Designing a minibinder for bacterial gluconokinase

The target is bacterial gluconokinase: MIVLVMGVSGAGKTTVGTRTARLLRCPFVDADDLHSAANREKMRSGHPLTDEDRSSWLASVHQAMLERSRGHADLVVACSALKKSYRDQLIAGLRDVLVVYLKLDPELARRRVANRPGHFFPDELVPTQFEILEEPGDAFVLDAGMTPERLSLAIGKEVEIRRLRALRHT

The starting binder is: GEDAIELEEKLFFLIRQIRKFGSPEFFSIFEEVLDFFEDADDDDEDNEESLKKLIKMMEKMLKELKKQ

In silico complex, binder last:
Amino acid sequence: MIVLVMGVSGAGKTTVGTRTARLLRCPFVDADDLHSAANREKMRSGHPLTDEDRSSWLASVHQAMLERSRGHADLVVACSALKKSYRDQLIAGLRDVLVVYLKLDPELARRRVANRPGHFFPDELVPTQFEILEEPGDAFVLDAGMTPERLSLAIGKEVEIRRLRALRHT
Amino acid sequence: GEDAIELEEKLFFLIRQIRKFGSPEFFSIFEEVLDFFEDADDDDEDNEESLKKLIKMMEKMLKELKKQ
């Protein structure tokens, strides 16, 4: 099963994703690690990515997910995936995907991003993320205000519920 | 509580171990595991007691499966 952990910056995608992957005993991929050096510099300096910049990055993330899905292997991916079109590109051709939306209050998001030293994403761009966010209609929605421990356990329970239900239908 | 988190992590470990033996053995506890996940509320006391009972049952089942 591929688990896509999405949400705005400050939602805890990396921390929750890492804990979930440990719980499931599978690899973890942070989509931010697949950005080119040019994309990272552009974001660090406060400039938005172009459609071309983002398209190549999303293709790299999708290829990683597709390779694991073809091998019937588990993977946890952290990616903001704020627009439906981005999510559709990421999950295209995958058989077994759980989309997890870490829903975060805008005020809490701003506080969390402002308090993260050494992070390359400026807190001035947080309001822009909420402007472009298209909340998913069919995701597993969790309150990002919960602890990472509780969030990762909730995701693990949902994974196992889906696996158990799939067994019932075979 | 803190103990409830550790018990839930142990539950995930036991689910993975029992699943390795194949579908027939896992089906014998399937309904109880699913009921626990679907019926759990945020009241830690009731969940912890039910979780401890489920863990003991799964440990016994895993021990029996390993004898085969």

All structures and binding effects here are computer predictions, not measurements.

What happens when the binder takes I5K, R19D and F37E? I5 rests on target L153, R19 pairs with target E160, and F37 lies against target K157, E160 and I161. The predicted effect is strongly negative. No reliable bound arrangement emerges, perhaps because charges replace nonpolar contacts and acids now face E160.

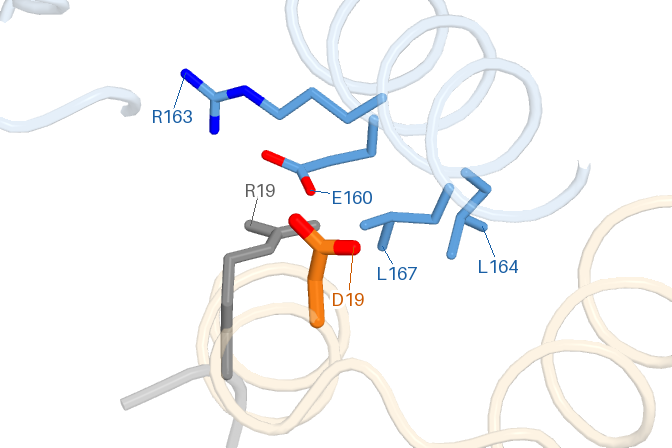
R19D near target E160, R163, L164 and L167, with the old side chain gray, the new one orange and target residues blue. Dashes in these pictures mark polar contacts in a single prediction; the text counts only contacts that most of the models share.

How do F12P, F30Y and E38S fare? Binder F12 sits among target L23, L153, G156, K157 and E160, while F30 touches L164 and R168, and E38 pairs with R165. The calculation heavily disfavors the variant. Its placement is uncertain; proline may disrupt the binder's first helix.

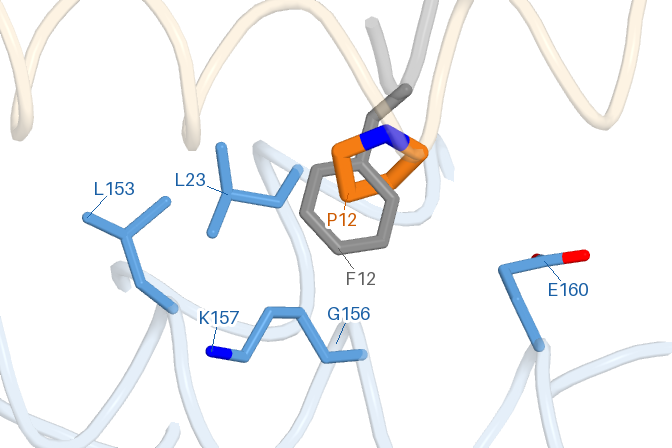
F12P among target L23, L153, G156, K157 and E160.

What about R16I, D35S and E48F? Binder R16 hydrogen-bonds to the backbone of target L23 and lies against the similarly positive R25; D35 and E48 make no lasting contact. The modelled interaction gets much stronger, and this becomes the working design. I16 nestles against target L24 and R25, and binder E8 switches its salt bridge from K157 to R150. Trading charge repulsion for nonpolar contact is a plausible explanation, though no replacement is tested alone.

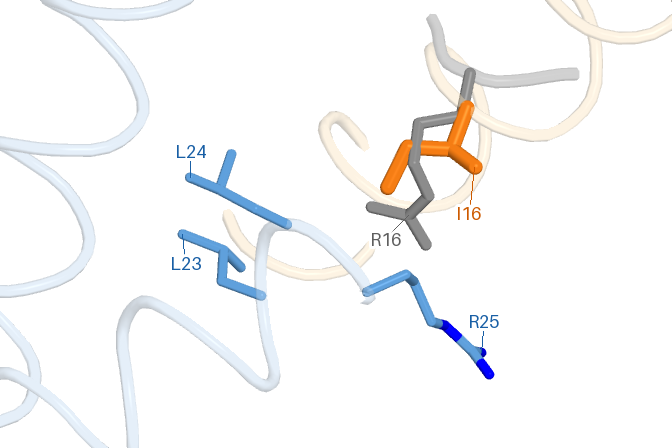
R16I beside target L23, L24 and R25.

Do A4T, F13Q and F27M help? Binder A4 grazes target R150, F13 leans on R25, and F27 meets L167. The change is computed to be unfavorable. T4 still only grazes R150, Q13 hydrogen-bonds to R25, and M27 loses steady contact. The new bond may not repay the lost aromatic packing.

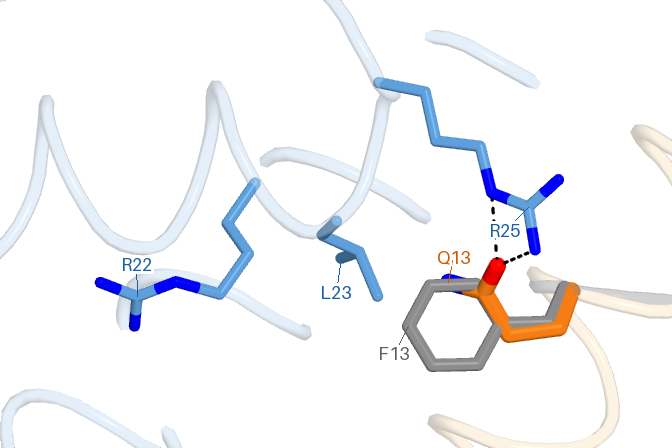
F13Q near target R22, L23 and R25.

What comes of F12Q, F13W and F30W? The binder's original rings contact the target around L23 and L153, at R25, and at L164, respectively. The predicted effect is sharply negative. The tryptophans keep those partners, while Q12 hydrogen-bonds to the L153 backbone but leaves K157 and E160. A polar group probably suits this site poorly.

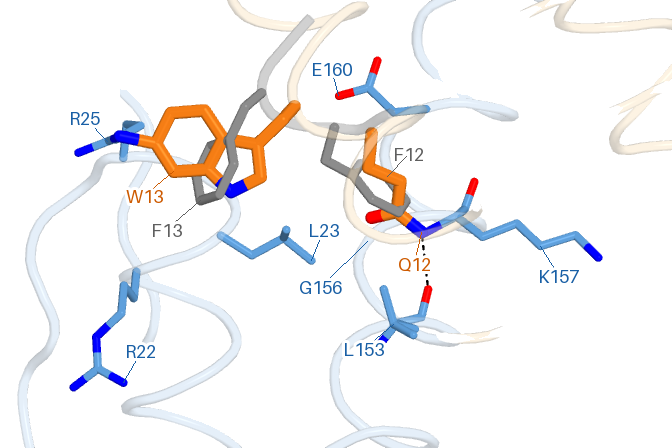
F12Q and F13W with target R22, L23, R25, L153, G156, K157 and E160.

And F13K, R19Q and F37D together? These replace binder residues touching target R25, E160, and the K157–I161 stretch, respectively. The modelled interaction gets far weaker. The binder shifts, with K13 brushing L23, Q19 meeting L164, and D37 out of steady contact. Aspartate is likely too short and polar to cover the ring's patch.

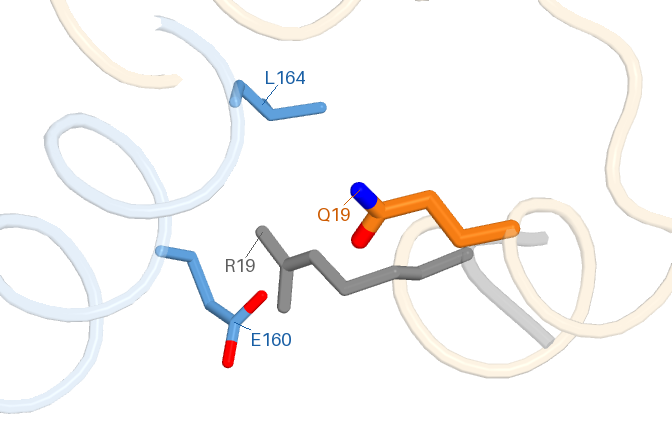
R19Q near target E160 and L164, with the old binder laid onto the new pose.

What do R19L, E31R and V33F do? Binder R19 and E31 form salt bridges with target E160 and R168, and V33 touches L164. The variant is computed to be highly unfavorable. It has no dependable pose; R31 could repel R168, and F33 could crowd L164.

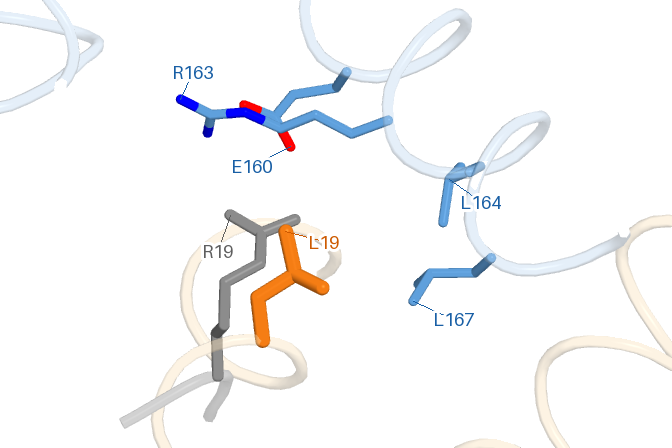
R19L near target E160, R163, L164 and L167.

How does the binder respond to F12L, R19V and F27Y? F12 spans the target from L23 to E160, R19 pairs with E160, and F27 touches L167. The predicted effect is roughly neutral, and the working design stays. In a shifted pose, L12 retains G156 and E160, V19 makes only glancing contacts, and Y27 reaches L164, L167 and R168. Tyrosine's wider contact may offset the losses, and the R19 salt bridge appears dispensable here.

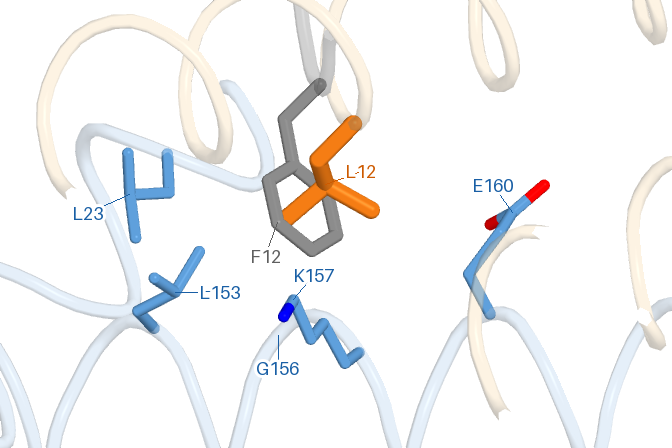
F12L among target L23, L153, G156, K157 and E160.

Where do E8R, F30Y and E31V lead? Binder E8 pairs with target R150 and touches L153, F30 meets L164, and E31 pairs with R168. The calculation strongly disfavors them. No trustworthy complex forms, possibly because R8 faces positive R150 while the bridge to R168 is also removed.

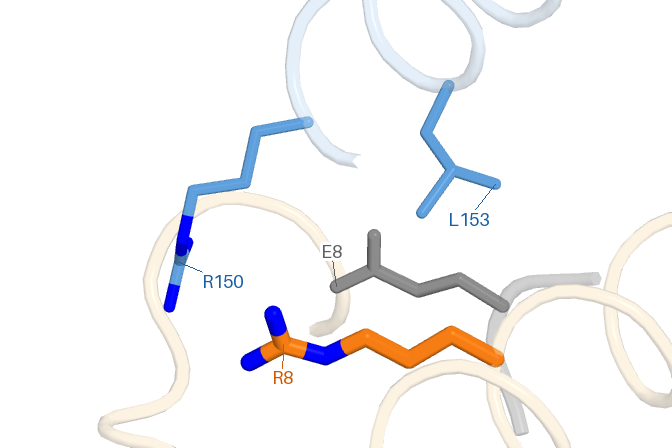
E8R beside target R150 and L153.

What if I5D, F37W and E38T are combined? Binder I5 contacts target E149, R150 and L153, F37 covers K157, E160 and I161, and E38 pairs with R165. The modelled interaction weakens greatly. W37 keeps the same partners, but D5 hardly reaches R150 and L153, and T38 trades the salt bridge for contact with I161. The losses at 5 and 38 may contribute.

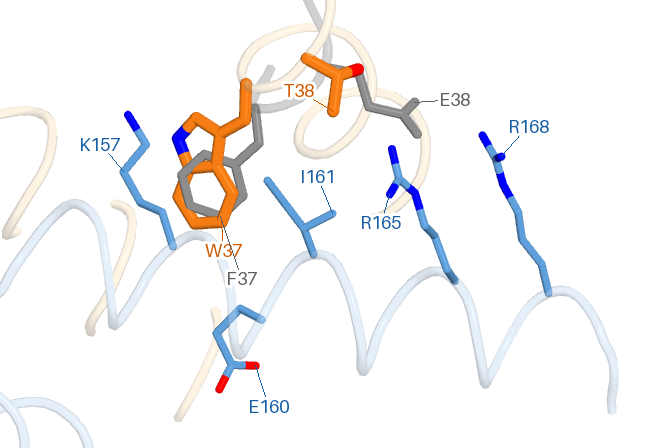
F37W and E38T with target K157, E160, I161, R165 and R168.

How do A4I, F30K and F37W compare? Binder A4 skims target R150, F30 rests on L164, and F37 covers K157, E160 and I161. The predicted effect is markedly negative. I4 has no stable contact, W37 again keeps its neighbors, and K30 leaves L164 and sits near positive R168. Repulsion is a likely cost, although tryptophan's bulk may also matter.

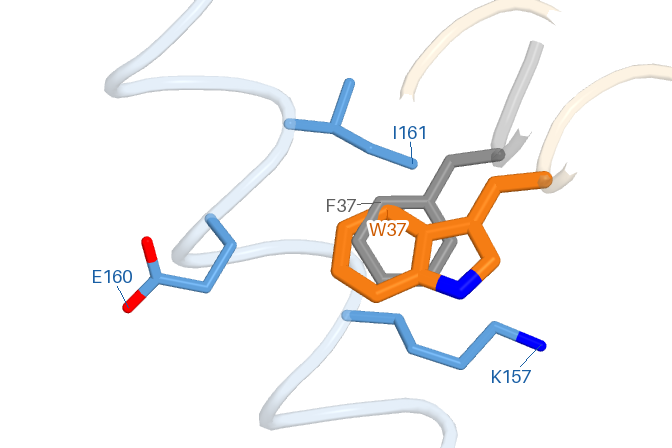
F37W against target K157, E160 and I161.

What follows from F13H, R19H and E38D? Binder F13 lies on target R25, while R19 and E38 pair with E160 and R165. The combination is computed to be very unfavorable. The binder cannot be placed with confidence, so contacts offer no explanation.

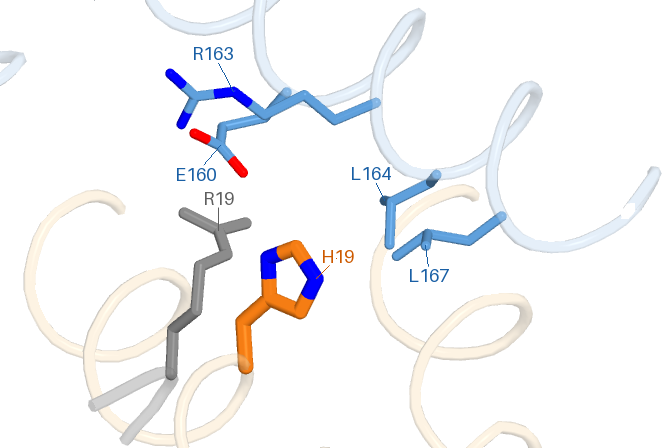
R19H near target E160, R163, L164 and L167.

What about E6K, E8M and A40Y? Binder E6 has no regular partner, E8 pairs with target R150 and touches L153, and A40 skims K157. The predicted effect is positive, and the variant becomes the working design. K6 remains out of steady contact, Y40 still only skims K157, and M8 keeps L153 without the salt bridge. Methionine may suit that leucine better, but the contacts do not clearly explain the gain.

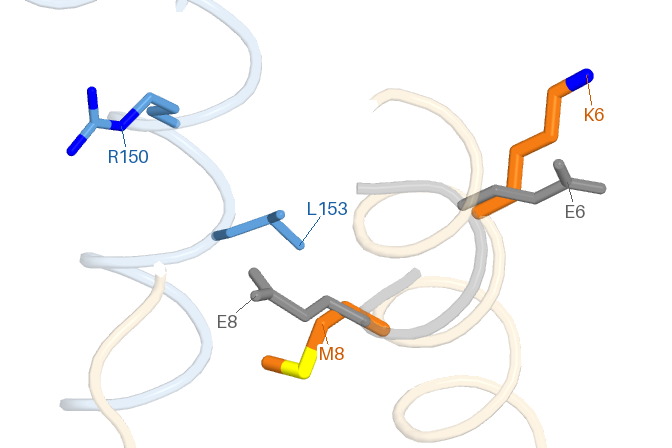
E8M and E6K, shown with target R150 and L153.

How do F12I, S23V and F30I fare? Binder F12 occupies its site between target L23 and E160, S23 has no consistent contact, and F30 now covers L164 and L167. The modelled interaction gets weaker. I12 loses L153 and E160, I30 loses L167, and V23 adds no contact. The smaller side chains probably cover too little, with no broader contact from position 27 to compensate.

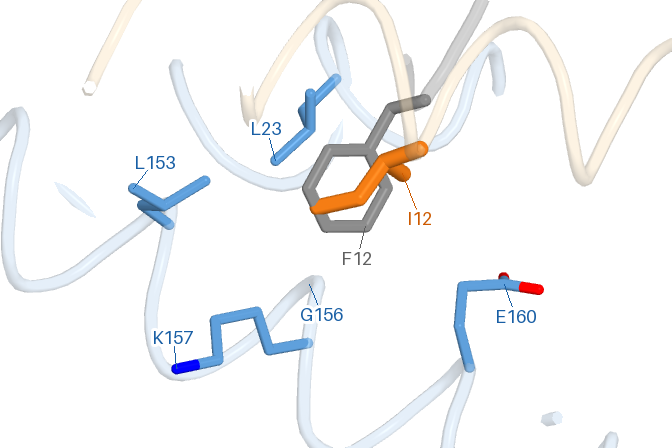
F12I among target L23, L153, G156, K157 and E160.

Do I15T, S23V and V33I make a difference? Binder I15 lies against target E160, S23 lacks a steady partner, and V33 meets L164. The calculation disfavors them by a wide margin. T15 scarcely reaches E160, V23 stays uninvolved, I33 keeps L164, and binder F27 loses L167. These modest changes do not fully explain so large a drop.

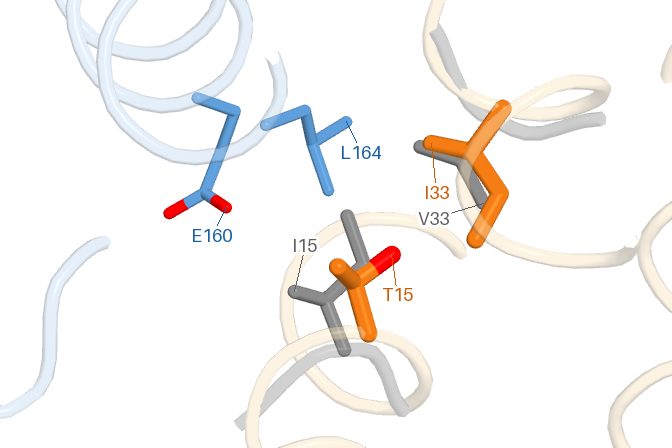
V33I and I15T beside target E160 and L164.

What happens with I15Y, L34A and F37Y? Binder I15 touches target E160, L34 contacts I161, L164 and R165, and F37 covers K157, E160 and I161. The predicted effect is strongly negative. The pose moves: Y15 hydrogen-bonds to E160, A34 only brushes K157, and Y37 sits on L153 and K157. Losing nonpolar cover over I161 may outweigh the new bond.

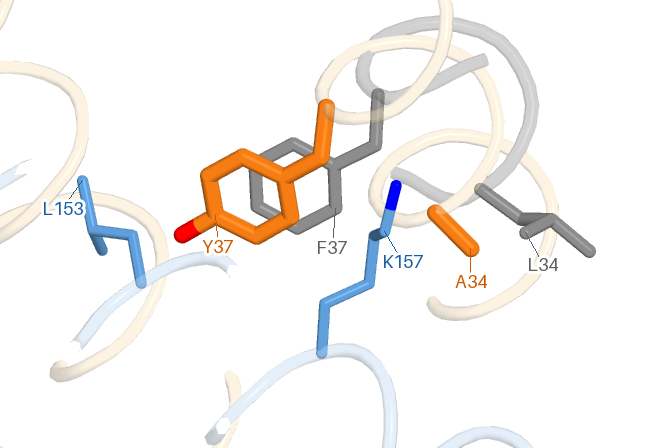
F37Y and L34A near target L153 and K157, with the old binder laid onto the new pose.

And E9L, E31D and V33M? Binder E9 rests on target L23, E31 pairs with R168, and V33 touches L164. The modelled interaction gets much weaker. No convincing pose is found; aspartate may fall short of R168, or methionine may fit poorly against L164.

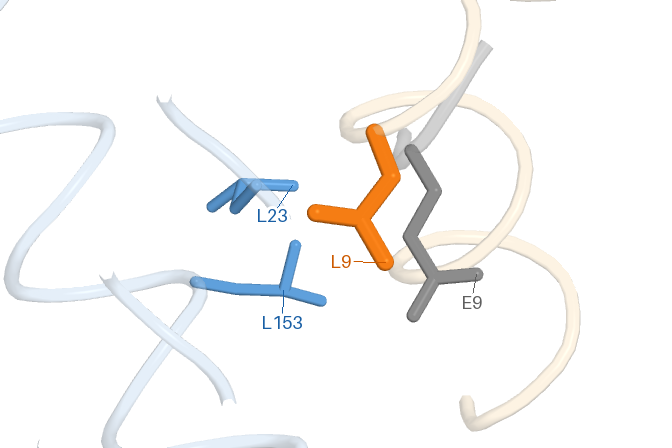
E9L near target L23 and L153, with the variant laid onto the earlier design's pose.

The best design overall carries R16I, D35S, E48F, E6K, E8M and A40Y, and has a confidently modelled interface and far better predicted binding than the start: GEDAIKLMEKLFFLIIQIRKFGSPEFFSIFEEVLSFFEDYDDDDEDNFESLKKLIKMMEKMLKELKKQ

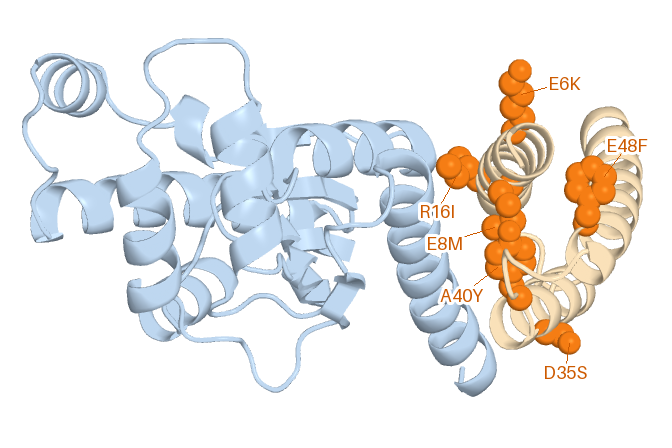
The whole final complex, with the target pale blue, the binder pale orange and side chains that differ from the start as orange spheres.

What does this target want from a binder? The predictions favor two helices laying mostly nonpolar side chains along target E149–R168 and L23–R25, though grouped replacements leave individual contributions uncertain. On the binder's first helix, they favor I5 and M8 against L153, F12 between L23 and the long target helix, F13 on R25, I15 on E160, and uncharged I16 beside L24 and R25. Leucine at 12 holds level only in a variant that also carries V19 and Y27.

On the second helix, they favor an aromatic at 27 near L167, F30 and compact V33 on L164, and L34 and F37 over I161. Acidic E31, E38 and loop residue D42 meet target R168, R165 and R150, and binder R19 pairs with E160. The calculations discourage proline at 12, positive charges at 8, 30 or 31 facing target arginines, polar substitutes for the packing residues, and enlarging 33 or 37. Variants that add a hydrogen bond at the expense of packing are also disfavored.